# Side-chain changes in a nanobody against an MmcQ/YjbR family protein

The target was an MmcQ/YjbR family DNA-binding protein from Iodobacter.

Target sequence: MDIEATKNYCRSLAGASEKVFAAPANIHVFYVGDKQFAWFKTSQPEQGRLSIRSAAERFLELTDQEGIKPARYMQRFHWISISDLTSKESGFIRMLIDESYQKAFSNLTKKTQKNIKPVNS

Starting nanobody, numbered sequentially along the chain: QVQLVESGGGLVQAGDSLRLSCAASGRTVRFVAMGWFRQAPGKERERVASIGVYEDTTDYADSVKGRFTISRDNAKRTLYLQMNTLKPEDTAVYYCAAMNEYFEFYWGQGTQVTVSS

In silico complex, binder last:
Amino acid sequence: MDIEATKNYCRSLAGASEKVFAAPANIHVFYVGDKQFAWFKTSQPEQGRLSIRSAAERFLELTDQEGIKPARYMQRFHWISISDLTSKESGFIRMLIDESYQKAFSNLTKKTQKNIKPVNS
Amino acid sequence: QVQLVESGGGLVQAGDSLRLSCAASGRTVRFVAMGWFRQAPGKERERVASIGVYEDTTDYADSVKGRFTISRDNAKRTLYLQMNTLKPEDTAVYYCAAMNEYFEFYWGQGTQVTVSS
Repeated sequence: MDIEATKNYCRSLAGASEKVFAAPANIHVFYVGDKQFAWFKTSQPEQGRLSIRSAAERFLELTDQEGIKPARYMQRFHWISISDLTSKESGFIRMLIDESYQKAFSNLTKKTQKNIKPVNS
Repeated sequence: QVQLVESGGGLVQAGDSLRLSCAASGRTVRFVAMGWFRQAPGKERERVASIGVYEDTTDYADSVKGRFTISRDNAKRTLYLQMNTLKPEDTAVYYCAAMNEYFEFYWGQGTQVTVSS
């Protein structure tokens, strides 16, 4: 999936916000409420590398796939990194982002959930 | 609330070794990564080495690979940098850094390392 198209997909999600952290982190983070659901590496090597949160039970399955590895420093929290985003099917990438978003959303307070999704809270 | 305090800097000759230490205090912040950065006069601060808190994954700048070793002591919340085969180009202020799960960095005051030829 194209890197900028993937960022635009993250922006389109209900209640999404974003922040760029300069050096030394060099990361572009997407949030729902105060919870992170996606990061993009902004520096080389692997500029544009996507990291998302996986379910604990999917972590080993996903990190066994080519081009998917545990996110650096965040393995304990079951974050995964996709090293070459452009080599992956867009439907697969959107599905992974949706799962990470839903996990972050589910960790918000019920009040915050209703504020973001008043029909579906 | 978090303090990082570096020690172990000094003046040495090329080929010498030094060991830097960084003590972390403060109980309310959990770090996911720690590292050493350096800044030479007129240059930008650069990463030297980093280590993961939970998985102990290490990473090094190319200029220091094979010469420097990062390590930590979890019980004492202390970070180390063993610097072997020092070169004049290693001369810089060395900073301890830690990062939390929100990508916020915490910095020490820095310690001077000077390597004479």

All structures and effects on binding described here were computed, and none was tested by experiment.

## Glu55 to Arg and Asp59 to Ser

The candidate combining Glu55 to Arg and Asp59 to Ser, both in the binder's CDR2, was predicted to perform far worse than the starting design. Glu55 had rested against the target's Tyr73 and hydrogen-bonded to its backbone, while Asp59 had formed a salt bridge with the target's Arg72. The candidate could not be placed reliably. Removing acids and adding a base near a target arginine was plausibly unfavorable, but neither change could be blamed alone.

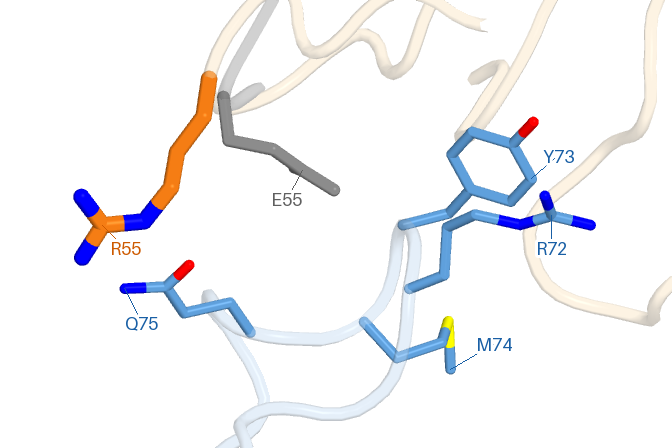
Glu55 to Arg, overlaid on the earlier pose, with the old side chain gray, the new one orange, and target residues Arg72, Tyr73, Met74 and Gln75 blue. These views use one predicted model apiece and draw its polar contacts as dashes; the text goes by what most predictions agree on, which may be fewer bonds.

## Phe103 to Leu

Versus the incumbent, still the starting design, Phe103 to Leu was expected to bind worse. This CDR3 ring had lain against Phe21, Ile27, Val29, Gln36 and Trp39 on the target's strands. No dependable pose emerged for leucine, which may have been too small to cover this largely hydrophobic patch.

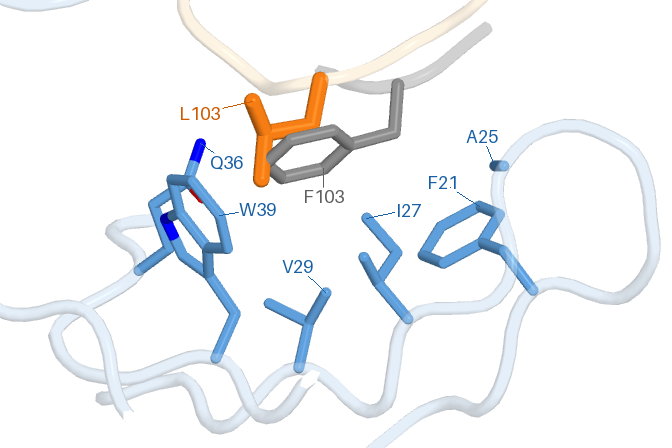
Phe103 to Leu, with target residues Phe21, Ile27, Val29, Gln36 and Trp39.

## Glu55 to Trp and Phe103 to Trp

Once Glu55 to Trp and Phe103 to Trp were made, the modeled interaction was severely undermined. The binding geometry became uncertain. A bulky indole might have fitted poorly beside the target's Tyr73, on its strand patch, or at both sites.

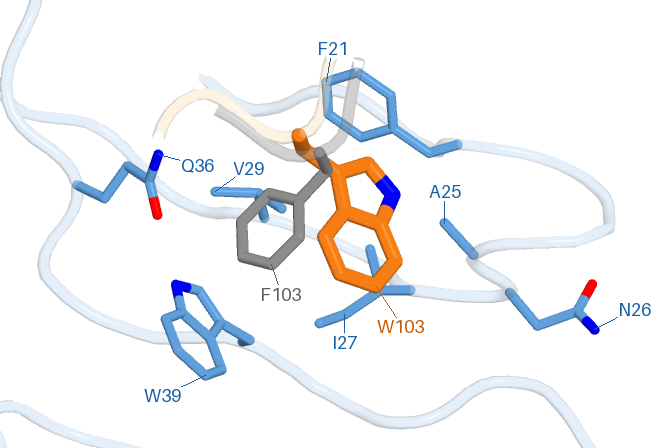
Phe103 to Trp, overlaid on the earlier pose, with target residues Phe21, Ile27, Val29, Gln36 and Trp39.

## Asp59 to Tyr

According to the structural model, Asp59 to Tyr greatly decreased binding. Again no trustworthy pose was found. Tyrosine could not replace the salt bridge to the target's Arg72, and the cost of this lone change suggested that the arginine needed an acidic partner.

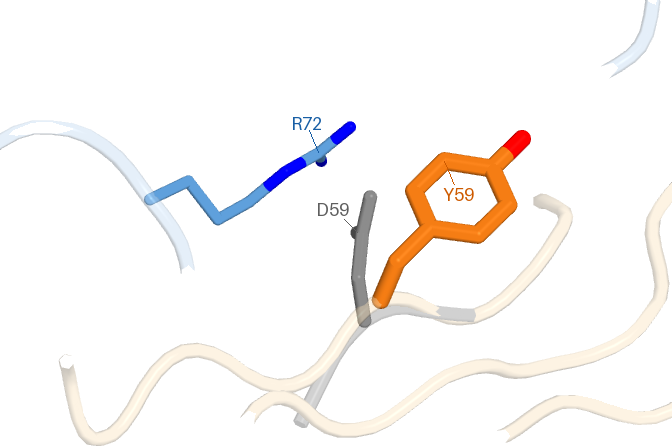
Asp59 to Tyr, overlaid on the earlier pose, with the target's Arg72.

## Arg30 to Glu and Ser50 to Asp

Arg30 to Glu with Ser50 to Asp likely favored complex formation, and this candidate became the incumbent. In CDR2, Asp50 kept the serine's hydrogen bond to the target's Tyr73 and took over the Arg72 salt bridge from the binder's Asp59. The binder's Met99 also settled against Tyr73, while its Phe103 lost contact with the target's Gln36.

Position 30, in CDR1, made no persistent contact before or after, although a negative charge there may have suited the arginine-bearing site. The two contributions could not be separated.

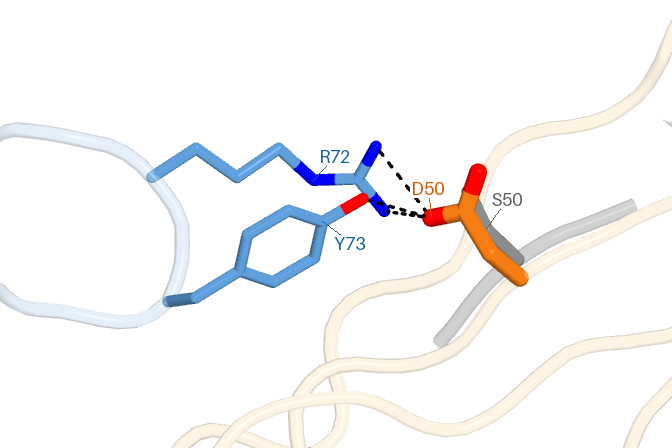
Ser50 to Asp, with target residues Arg72 and Tyr73.

## Ala33 to Val

Ala33 to Val sharply reduced predicted affinity. Either CDR1 residue touched the target's Tyr73, but with valine the binder's Met99 no longer did. The branched side chain probably crowded a space that alanine already filled adequately.

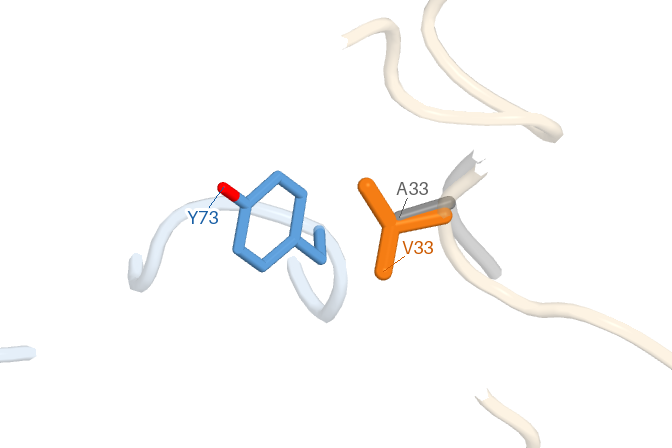
Ala33 to Val, with the target's Tyr73.

## Glu55 to Asp

The Glu55 to Asp candidate performed on par with the incumbent in the predictions and was not adopted. The shorter acid gave up its packing and hydrogen bond with the target's Tyr73 and leaned on Gln75 instead. Glutamate's particular contacts therefore seemed replaceable, at least with the charge retained.

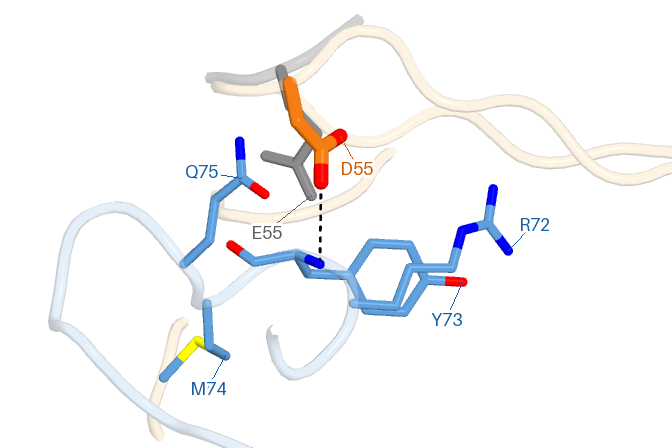
Glu55 to Asp, with target residues Arg72, Tyr73, Met74 and Gln75.

## Glu101 to Arg

Versus the incumbent, Glu101 to Arg was computed to bind better, and the change was carried forward. This CDR3 position kept its backbone hydrogen bond to the target's Gln36 and its contact with Met74, and now reached Phe77 too. Arginine's long chain and flat tip can lie against an aromatic ring, a gain that apparently outweighed the nearby positive charge of the target's Arg53.

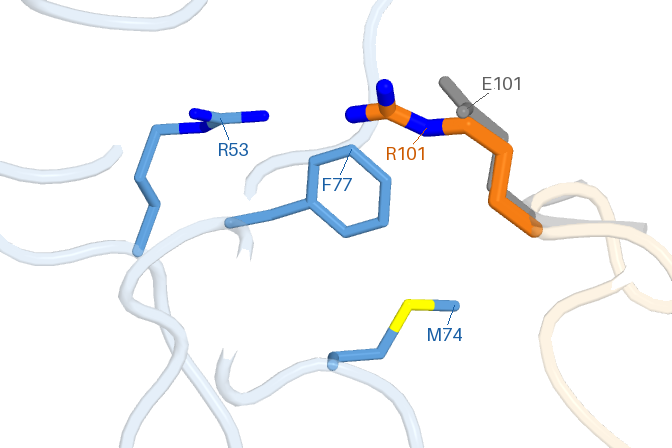
Glu101 to Arg, with target residues Arg53, Met74 and Phe77.

## Glu30 to Ser and Arg101 to Glu

With Glu30 to Ser and Arg101 to Glu in place, the predicted interaction was greatly weakened. Glu30 had by now been grazing the target's Arg76 and Phe77, whereas serine made no lasting contact. Glu101 still met the target's Met74 but lost Phe77 and the hydrogen bond to Gln36. Both changes may have contributed.

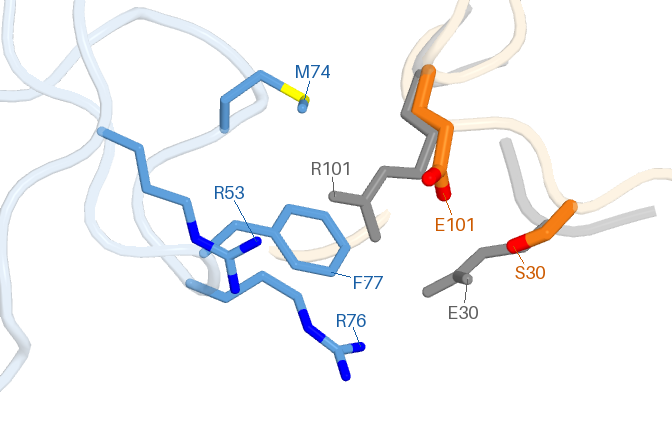
Arg101 to Glu and Glu30 to Ser, with target residues Arg53, Met74, Arg76 and Phe77.

## Asp56 to Gly

In the model, Asp56 to Gly increased binding, giving a new incumbent. Neither residue at this CDR2 position engaged the target steadily. The neighboring Thr57, however, gained hydrogen bonding to the target's Arg72, while the binder's Glu55 stopped packing against the target's Tyr73. Glycine's backbone freedom may have let the loop settle more favorably.

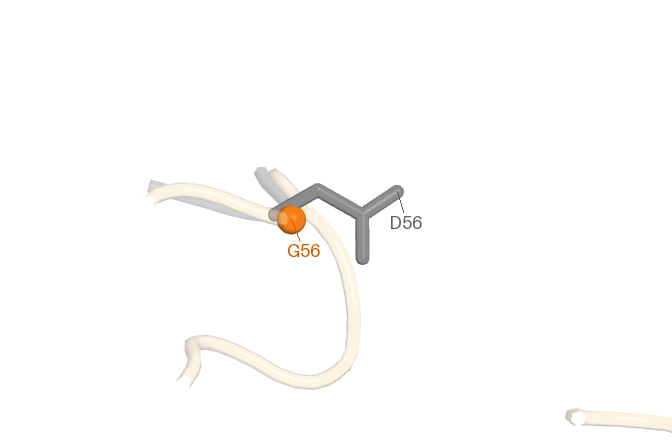
Asp56 to Gly, with no target residue near enough to be drawn.

## Tyr54 to Leu

Tyr54 to Leu likely disfavored complex formation. The CDR2 tyrosine had spanned Arg76 and Phe77 in a target loop, but leucine reached only Arg76. A broad aromatic face seemed better suited to adjoining cationic and aromatic side chains.

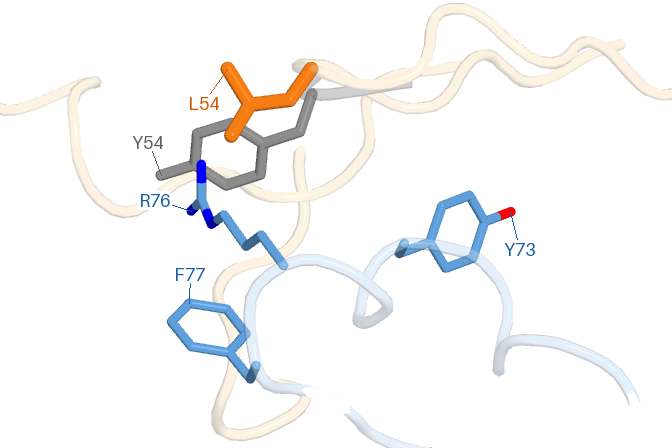
Tyr54 to Leu, with target residues Tyr73, Arg76 and Phe77.

## Arg101 to Glu

Arg101 to Glu, now made alone, reduced computed affinity. Glutamate retained the contacts with the target's Gln36 and Met74 and removed the like-charge pairing with Arg53, but it lost Phe77. This supported the inference that reach and packing mattered more here than matching the nearby charge.

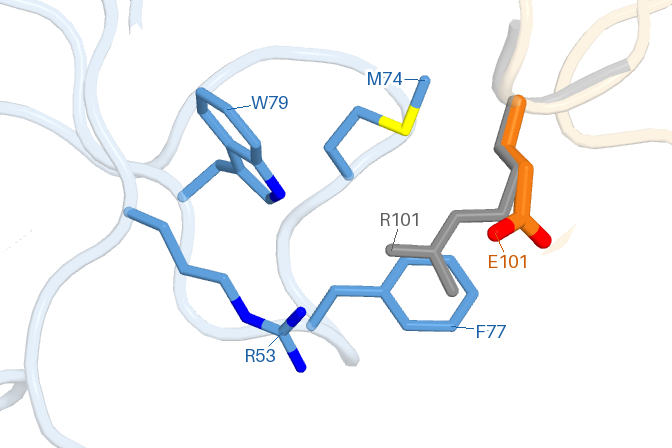
Arg101 to Glu, with target residues Arg53, Met74, Phe77 and Trp79.

## Phe105 to Ser

Against the target, the Phe105 to Ser candidate was predicted to perform worse than the incumbent. The CDR3 ring had covered the target's Pro24 and Ala25, while serine touched only Pro24. The binder's Met99 and Phe103 picked up contact with Ala25, apparently without making up for the lost nonpolar surface.

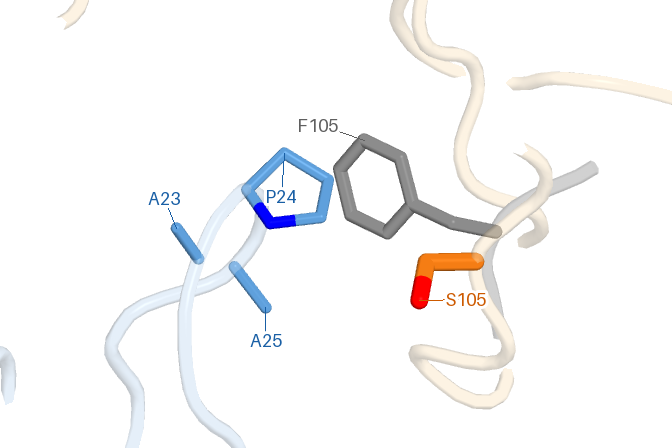
Phe105 to Ser, with target residues Ala23, Pro24 and Ala25.

## Asp59 to Met

Asp59 to Met was expected to bind about as well as the incumbent and was not retained. Methionine lay against the target's Arg72, which the aspartate had only brushed. The binder's Thr57 lost its hydrogen bonding to that arginine, while Glu55 regained packing with the target's Tyr73 and bonded to the backbone of Met74 and Gln75. Position 59 had probably become tolerant once Asp50 supplied the salt bridge.

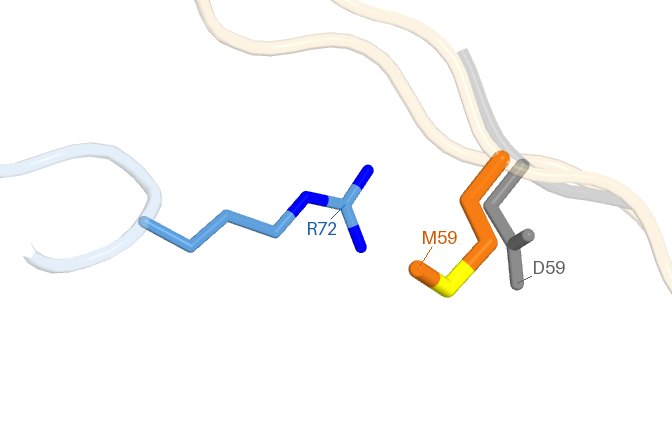
Asp59 to Met, with the target's Arg72.

## Tyr102 to Lys

After Tyr102 to Lys, the modeled interaction was essentially preserved, and the incumbent stayed. Both CDR3 side chains merely skimmed the target's Phe21 and Gln36, consistent with a peripheral position. The binder's Glu55 regained packing with the target's Tyr73, to no evident benefit.

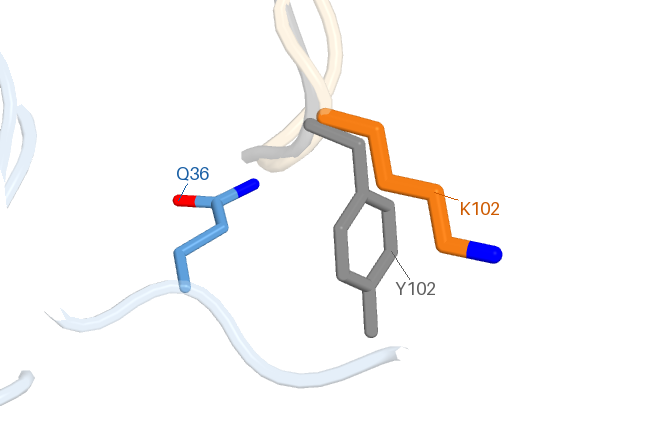
Tyr102 to Lys, with the target's Gln36.

## Thr58 to Asp and Phe105 to Trp

According to the model, Thr58 to Asp with Phe105 to Trp greatly decreased binding. Asp58 lost threonine's faint contact with the target's Arg72, and Trp105 kept the target's Pro24 but not Ala25. Elsewhere in CDR2, Tyr54, Glu55 and Thr57 lost contacts with the target's Phe77, Tyr73 backbone and Arg72, respectively, although the binder's Phe103 regained Gln36. Either change might have shifted the binder on the surface.

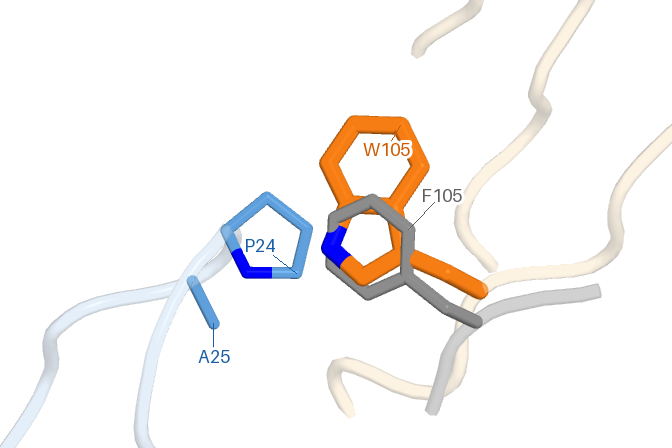
Phe105 to Trp, with target residues Pro24 and Ala25.

## The resulting design

The best design carried Arg30 to Glu, Ser50 to Asp, Asp56 to Gly and Glu101 to Arg. It had a confidently modeled interface and was predicted to bind far better than the start.

Final sequence: QVQLVESGGGLVQAGDSLRLSCAASGRTVEFVAMGWFRQAPGKERERVADIGVYEGTTDYADSVKGRFTISRDNAKRTLYLQMNTLKPEDTAVYYCAAMNRYFEFYWGQGTQVTVSS

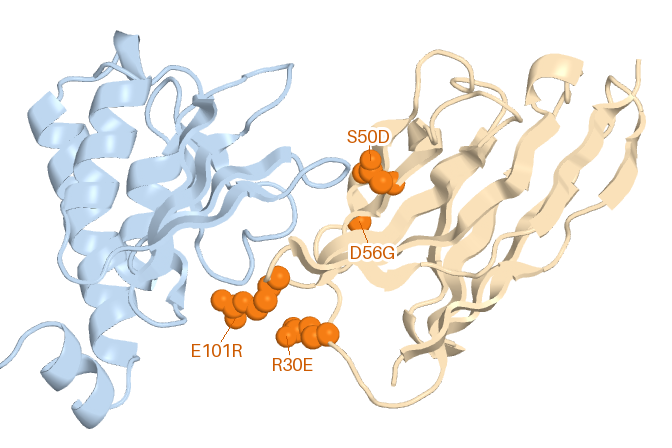
The whole final complex, with the target pale blue, the binder pale orange, and side chains that differ from the start as orange spheres.

## What the target wanted from a binder

Along the target loop from Arg72 to Phe77, the predictions favored an acidic partner for Arg72, ultimately the binder's Asp50, supported by hydrogen bonding from Thr57 next to a flexible Gly56. The binder's Val32, Met99 and small Ala33 lay around the target's Tyr73, while an aromatic residue at binder position 54 and a long arginine at 101 reached Phe77. Phenylalanine was preferred at binder position 103, against the hydrophobic strands, and at 105, where it joined framework residues Phe37 and Trp107 around the target's Pro24.

The models tolerated either acid at binder position 55, lysine at 102 and, with Asp50 present, methionine at 59. They argued against leaving the target's Arg72 without an acid, enlarging the binder's Ala33, returning position 101 to glutamate, or replacing the rings at 54, 103 and 105 with smaller side chains. Arginine at 55 and tryptophan at 55, 103 or 105 also fared poorly, though each was tried only alongside another change.